# Side Chain by Side Chain: A Minibinder for a DUF3237 Protein

The target is a DUF3237 domain-containing protein from unclassified Symploca, and the binder is a 66-residue minibinder.

Target sequence: MTIVNVGDLICEIEMKFTKVTEYGINLNDLRSGAADIHPSGVRFDFVFDGIVRGSRLNGTITGIDYLYIRPDAQFHTRIYATLTTNDGVNISCLSEGATVQQEGSTLFPIRNKVSFITASPDYEWLNQIQGLSIGMADPGKGVDVKIYEP

Starting binder: MSEAARELEALMERVERAVEELARAGADPEIIRRLAAIYFYLAIMLIELEQRDREDDDRRRRRRRR

Every structure and every verdict on binding below comes from a structure prediction model; nothing here has been measured in an assay.

## 1. Y41I

What happens when Y41, on the binder's helix 2, becomes isoleucine? The tyrosine lies against the target's I25, L27, L30 and F44, a largely greasy patch. Y41I keeps a hydrophobic side chain there but removes the aromatic ring.

Result: the swap is computed to be unfavorable, by a plain margin, so the starting design remains the running best. The binder shifts in its predicted pose, and I41 now meets the target's N28 and S32. Nearby, F40 gains L27 but loses F44 and F46. A likely reason is that isoleucine, smaller and without a ring, cannot replace tyrosine's broad contact.

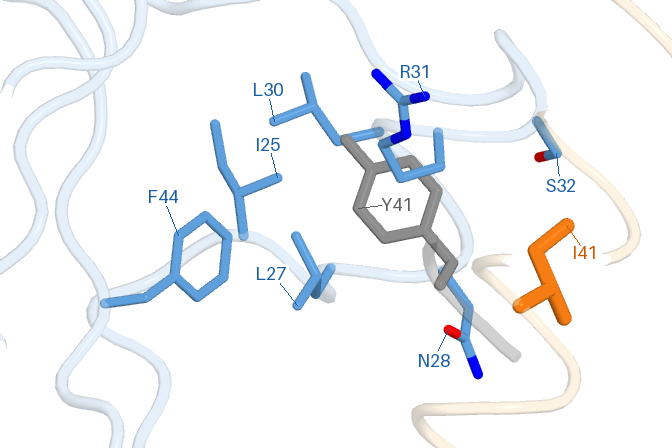
Close-up of Y41I, with the old side chain in gray, the new one in orange and target residues including L27, L30 and F44 in blue. Throughout, dashed lines are the polar contacts of just the one model drawn; the discussion ignores those that don't recur across predictions.

## 2. V19A + L42F

Can helix 1 give up some bulk while helix 2 gains some? V19 sits against S105 in a target loop, and L42 only grazes L27. The candidate trims the first to alanine and turns the second into phenylalanine.

Result: together these swaps are computed to be unfavorable, again plainly, and neither is kept. The predicted pose is a different one, with A19 against the target's I3 and F42 finding no lasting partner. Alanine's smaller surface may hold the loop less well, but the pair cannot be separated.

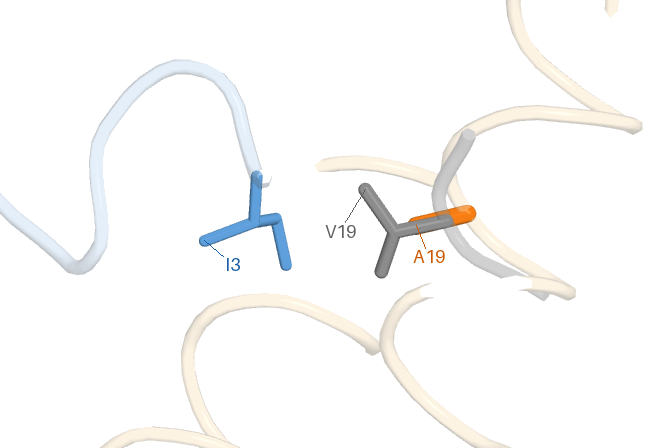
Close-up of V19A, with the old binder laid onto the new pose and the target's I3 drawn.

## 3. A43S

How does the interface take a small polar group at position 43? A43, on helix 2, rests on P139 in a target loop. A43S adds a single hydroxyl and barely changes the size.

Result: for so small a change the predicted penalty is large; the swap is computed to be strongly unfavorable, and alanine stays. The model offers no placement it trusts, so S43's contacts cannot be read. Added polarity beside a proline may cost something, but the contacts do not explain the size of the drop.

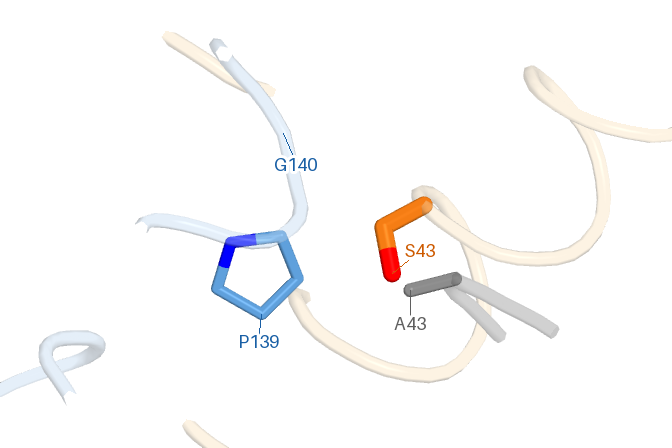
Close-up of A43S, with the target's P139 and G140 drawn.

## 4. A43Y

What if the same position takes a large side chain instead? A43Y replaces the small alanine facing P139 with an aromatic ring and a hydroxyl.

Result: this too is computed to be strongly unfavorable, and A43 remains in the running best. No reliable pose emerges. The likely trouble is size, since a tyrosine needs far more room than the alanine that touches P139.

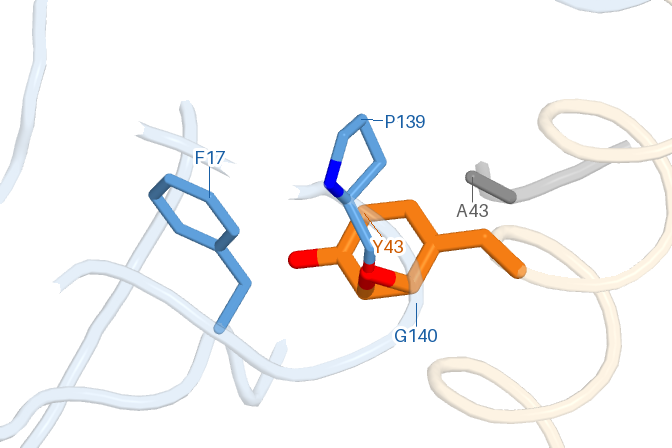
Close-up of A43Y, with the target's F17, P139 and G140 drawn.

## 5. E16D + Y39A

How much rests on the polar contacts around D138 and K141? On helix 1, E16 forms a salt bridge with the target's K141 and touches T106, although it also sits near the like-charged D138. On helix 2, Y39 packs on T106 and D138 and hydrogen-bonds to D138. The candidate shortens E16 to aspartate and cuts Y39 back to alanine.

Result: a large loss is predicted, with the pair computed to be unfavorable and the running best unchanged. The new contacts are too uncertain to describe. Alanine has no side-chain group to hydrogen-bond with D138, a probable part of the cost, though E16D may contribute as well.

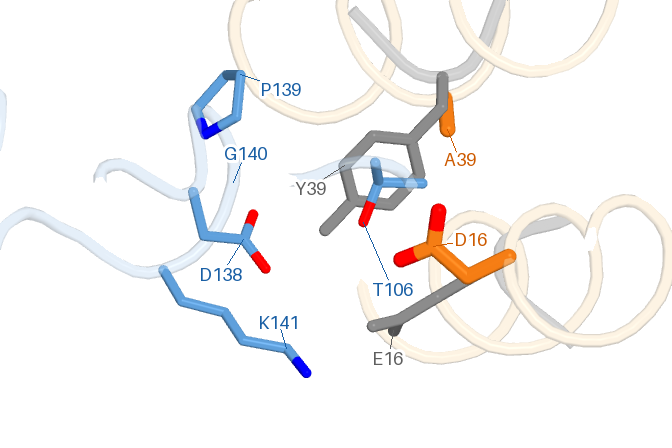
Close-up of E16D and Y39A laid onto the earlier design's pose, with the target's T106, D138, P139, G140 and K141 drawn.

## 6. M45A

Does M45 need its length? This helix 2 residue reaches the target's L27, a helix residue, through a flexible hydrophobic side chain. M45A removes most of it.

Result: the model computes this swap to be plainly unfavorable, and methionine is retained. The binder settles in a different predicted pose, where A45 has no steady contact with the target. The short alanine probably gives up the hydrophobic contact with L27 and puts nothing in its place.

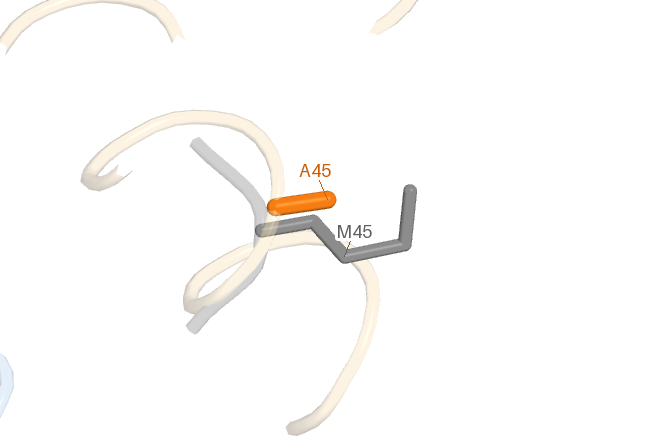
Close-up of M45A, with the old binder laid onto the new pose and no target residue near enough to be drawn.

## 7. E16Q + A36L

Can E16 lose its charge while A36 grows? E16 pairs with the target's K141, and A36, on helix 2, lightly brushes the loop residues Q101 and S105. The candidate makes E16 a neutral glutamine and A36 a larger leucine.

Result: computed to be strongly unfavorable, the pair is dropped. Without a dependable pose, the new contacts stay unknown. Glutamine is close to glutamate in size but cannot form a salt bridge with K141, which may matter here; leucine's extra bulk could matter too.

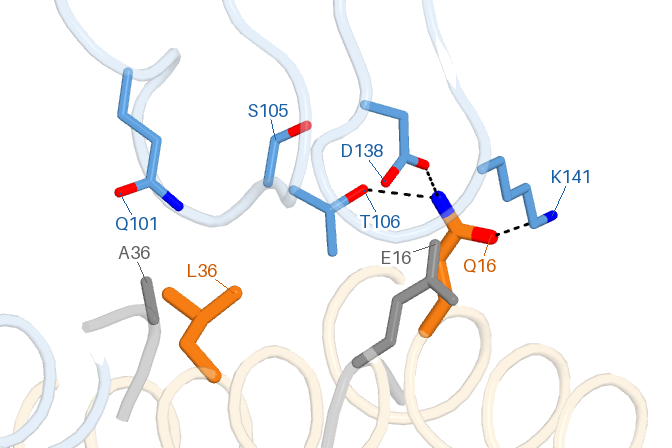
Close-up of E16Q and A36L, with the target's Q101, S105, T106, D138 and K141 drawn.

## 8. M45A + L46T

What does a second change on helix 2 do alongside M45A? M45 packs on L27, while its neighbor L46 just reaches G140. Here M45 becomes alanine and L46 becomes threonine, smaller and more polar.

Result: the predicted loss is large, and this candidate is computed to be unfavorable, leaving both original residues in place. The model is unsure where the binder sits. Both swaps remove hydrophobic surface, a plausible shared cause. M45A was already unfavorable alone, so L46T cannot be judged by itself.

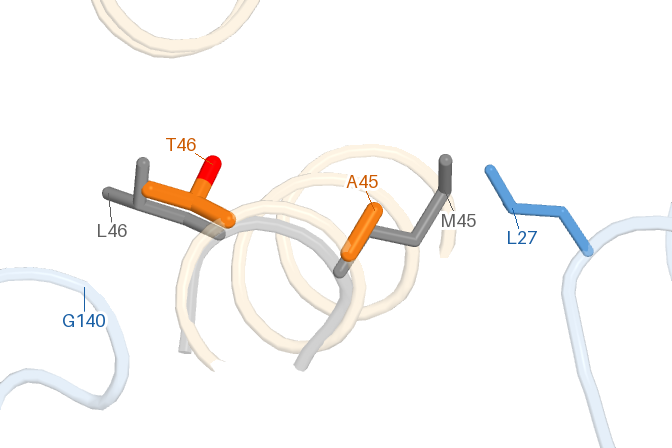
Close-up of M45A and L46T laid onto the earlier design's pose, with the target's L27 and G140 drawn.

## 9. I47G + R54H

What holds the lower stretch of helix 2 against the target's strands? I47 packs on F17, K19, V20 and F46, and the side chain of R54 hydrogen-bonds to the backbone of T18. The candidate puts glycine at 47 and histidine at 54.

Result: strongly unfavorable, as computed, so I47 and R54 both stay. No trustworthy set of contacts replaces the old ones. Glycine has no side chain to cover those four residues, which likely hurts, though the share owed to R54H is unknown.

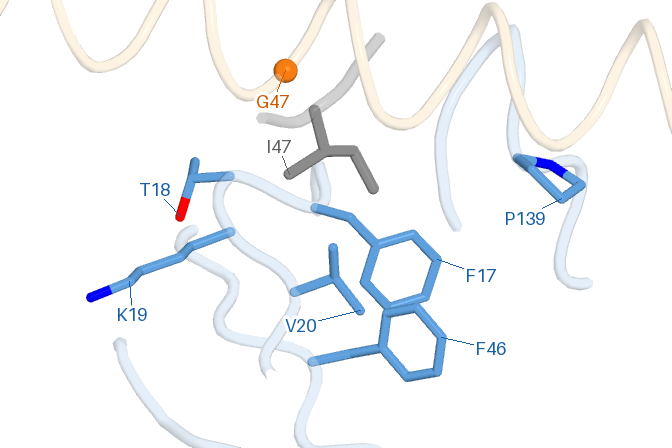
Close-up of I47G, with the target's F17, T18, K19, V20, F46 and P139 drawn.

## 10. Y39V + E48D

Can Y39 be replaced by something greasy? The tyrosine packs on T106 and D138 and hydrogen-bonds to D138. E48, also on helix 2, packs on V20 despite lying near the like-charged E22. Y39V comes with E48D, which keeps the charge on a shorter side chain.

Result: the two swaps are computed to be unfavorable by a wide margin, and the running best stands. Its contacts cannot be compared with the candidate's, whose pose is unreliable. Valine cannot make tyrosine's hydrogen bond to D138, a reasonable suspect, but E48D is not cleared.

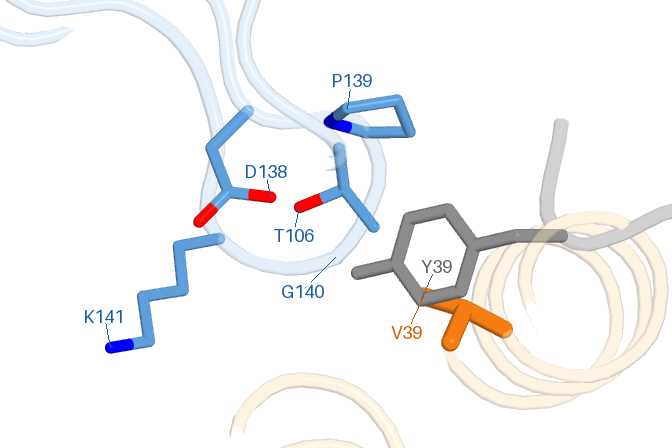
Close-up of Y39V, with the target's T106, D138, P139, G140 and K141 drawn.

## 11. I32Q + A43M

Would a long, flexible side chain suit position 43? A43 still rests on P139, and I32, elsewhere on helix 2, lightly touches G104. The candidate brings methionine to 43 and polar glutamine to 32.

Result: a large predicted setback; the pair is computed to be unfavorable and goes no further. Where the new side chains land is unclear. Methionine's size beside P139 is one possible reason, and the loss of a hydrophobic residue at 32 is another.

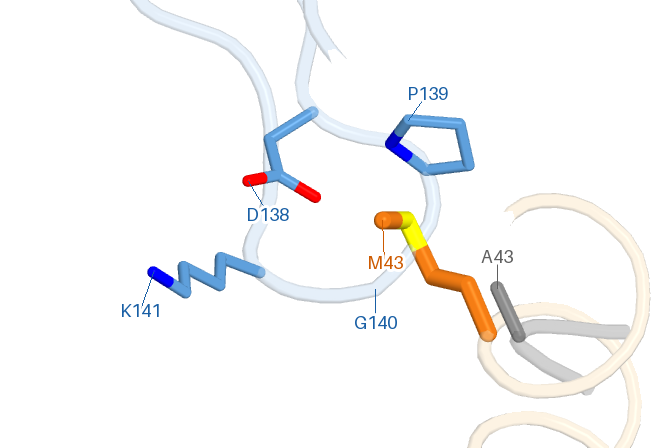
Close-up of A43M laid onto the earlier design's pose, with the target's D138, P139, G140 and K141 drawn.

## 12. I44V + I47V

How finely is the hydrophobic contact tuned? I44 packs on V20, E22, F44 and F46, and I47 covers F17, K19, V20 and F46. Changing both to valine keeps the character and trims one carbon from each.

Result: even this gentle pair is computed to be strongly unfavorable, so both isoleucines remain. The model does not commit to a pose. Slightly less hydrophobic surface at two central positions may be the cause, though so large a drop is not fully explained by the contacts.

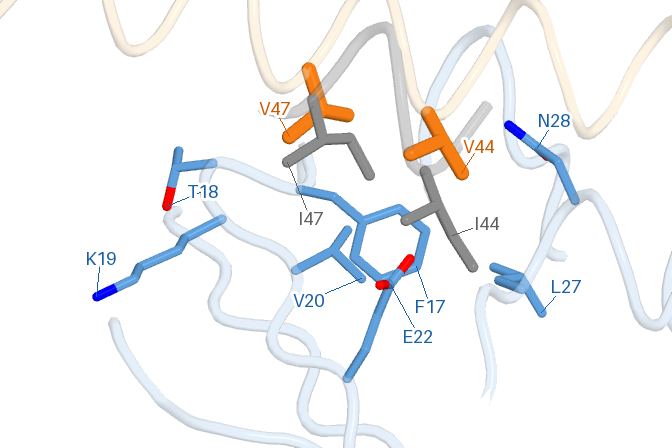
Close-up of I44V and I47V, with the target's F17, T18, K19, V20, E22, L27 and N28 drawn.

## 13. I38E + A43S

What if A43S comes with a charge at position 38? I38, on helix 2, has no steady contact with the target, and A43 packs on P139. The candidate places glutamate at 38 and serine at 43.

Result: this pair is computed to be favorable, by a plain margin, and both swaps are carried forward in a new running best. E38 lightly touches L30 and G33, while S43 keeps the contact with P139. I32 now packs on G104, I44 trades E22 for L27, and A36's backbone hydrogen-bonds to Q101. Serine alone fared badly, so its effect seems to depend on its partner; exchanging an idle hydrophobic residue for a charged one may help.

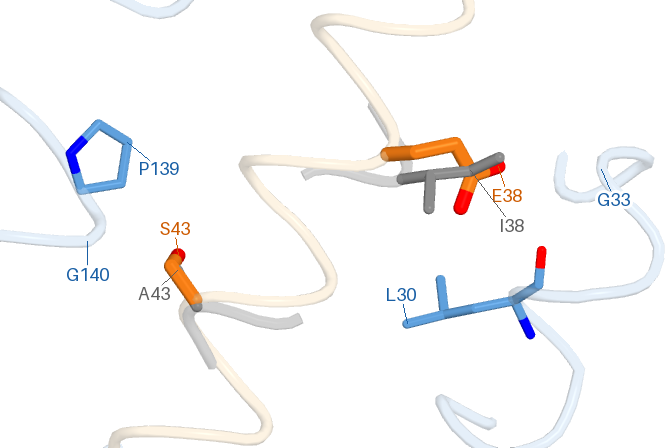
Close-up of I38E and A43S, with the target's L30, G33, P139 and G140 drawn.

## 14. M45D

Can position 45 work through charge instead of grease? M45 packs on L27, close to the target's R31. M45D gives up that hydrophobic contact for a short acidic side chain.

Result: the swap is computed to be favorable, again plainly, and D45 joins E38 and S43 in the running best. D45 forms a salt bridge with R31, E38 now forms one too, and Y41 packs on the same arginine. Opposite charges attract, which probably explains why aspartate does well where alanine did not.

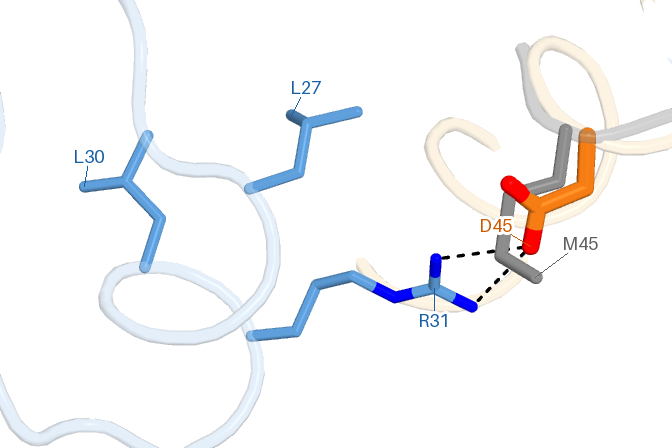
Close-up of M45D, with the target's L27, L30 and R31 drawn.

## 15. S43V + R54Y

Does position 43 accept a branched hydrophobic residue now that its surroundings have changed? S43 packs on P139, and R54's side chain hydrogen-bonds to T18's backbone. The candidate installs valine at 43 and tyrosine at 54.

Result: computed to be strongly unfavorable, this pair leaves the running best untouched. The pose is too doubtful to yield contacts. Valine is bulkier than serine, and tyrosine lacks arginine's charge and reach; either could be responsible.

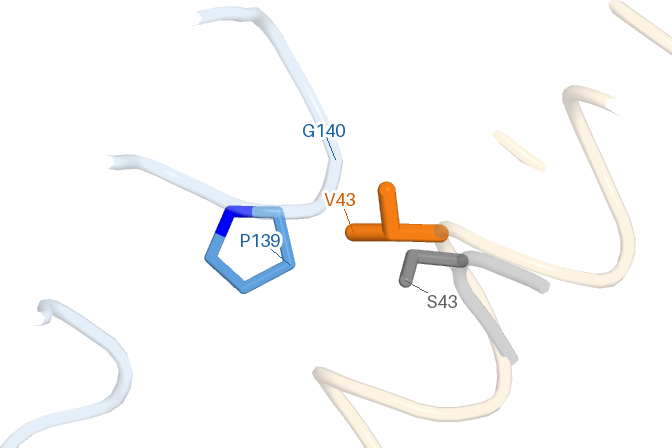
Close-up of S43V laid onto the earlier design's pose, with the target's P139 and G140 drawn.

## 16. A37L + I47S

Can I47 turn polar if bulk is added at 37? I47 packs on F17, T18, K19, V20 and F46, and A37, also on helix 2, slightly touches Q101. The swaps are serine at 47 and leucine at 37.

Result: the prediction moves sharply the wrong way, with the pair computed to be unfavorable and neither swap kept. No confident arrangement appears. Small, polar serine is a poor match for a contact that includes F17, V20 and F46, although A37L may also play a part.

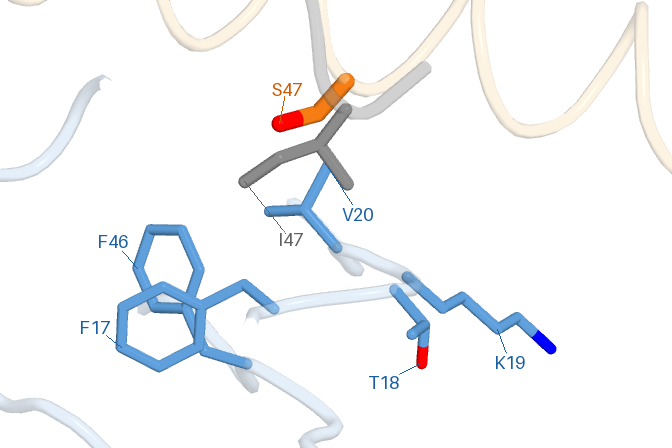
Close-up of I47S laid onto the earlier design's pose, with the target's F17, T18, K19, V20 and F46 drawn.

## 17. E38I + Q51E

What happens if the charge at 38 is withdrawn and another is added at 51? E38 forms a salt bridge with the target's R31, and Q51, farther along helix 2, packs on K19. The candidate returns isoleucine to 38 and puts glutamate at 51.

Result: a large loss is computed, making the pair unfavorable, and E38 and Q51 stay. Its interface cannot be read with confidence. Isoleucine cannot pair with R31, a likely contributor. An acid near K19 looks reasonable on charge alone, so the contacts do not show what Q51E does.

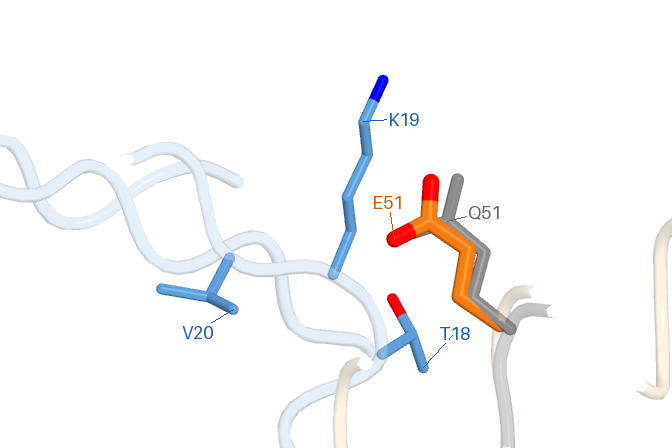
Close-up of Q51E, with the target's T18, K19 and V20 drawn.

## 18. L42E

Is there room for one more acid near R31? L42, on helix 2, barely meets that arginine, while E38 and D45 already pair with it. L42E replaces the leucine with glutamate.

Result: the swap is computed to be strongly unfavorable, and leucine is kept. The model finds no pose it can stand behind. Leucine's light contact does not explain so large a loss; a third acid gathered around one arginine may simply add repulsion.

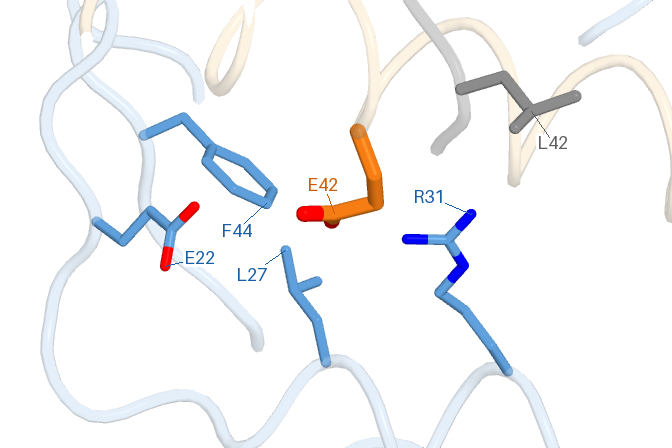
Close-up of L42E laid onto the earlier design's pose, with the target's E22, L27, R31 and F44 drawn.

## The final design

The overall best is the candidate from section 14, which carries I38E, A43S and M45D. It is predicted to be far better than the starting design, with a confident modelled interface.

Final binder: MSEAARELEALMERVERAVEELARAGADPEIIRRLAAEYFYLSIDLIELEQRDREDDDRRRRRRRR

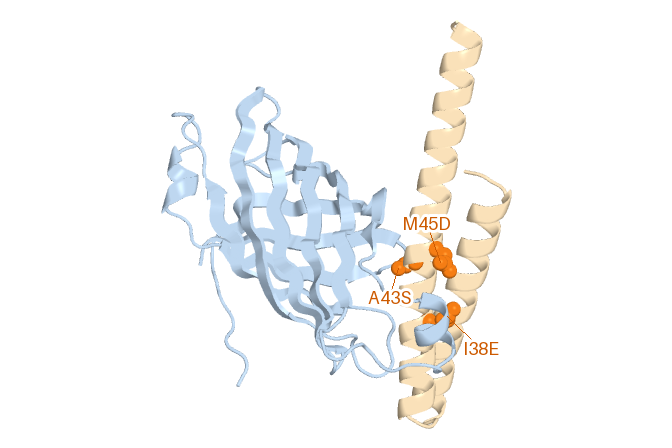
The whole final complex, with the target in pale blue, the binder in pale orange and the side chains that differ from the start as orange spheres.

## What this target wants from a binder

The predictions favor a helix 2 that is greasy in its middle and acidic beside R31. F40, I44 and I47 cover the target's hydrophobic strand residues, among them V20, F44 and F46. Keep isoleucine at 44 and 47: valine at both, and glycine or serine at 47, all came out far worse, though always in pairs. F40 itself was never varied.

Around R31, the predictions favor acids at 38 and 45. Position 45 gives the clearest lesson, because alanine and aspartate were each tried alone: losing the contact with L27 is costly unless something useful replaces it, and a salt bridge does. More acid is not automatically better, as L42E shows. Y41 is best left aromatic, since isoleucine alone was worse.

At the other end of the site, keep E16 for K141 and Y39 for D138. Every change there came out far worse, but each arrived with a partner, so the evidence is suggestive rather than clean. The same caution applies to R54, whose side chain holds T18's backbone.

Position 43, facing P139, calls for a small side chain. Tyrosine failed alone, and methionine and valine failed in pairs. Serine is favored only in the company of E38, a reminder that a swap's predicted value depends on the design around it.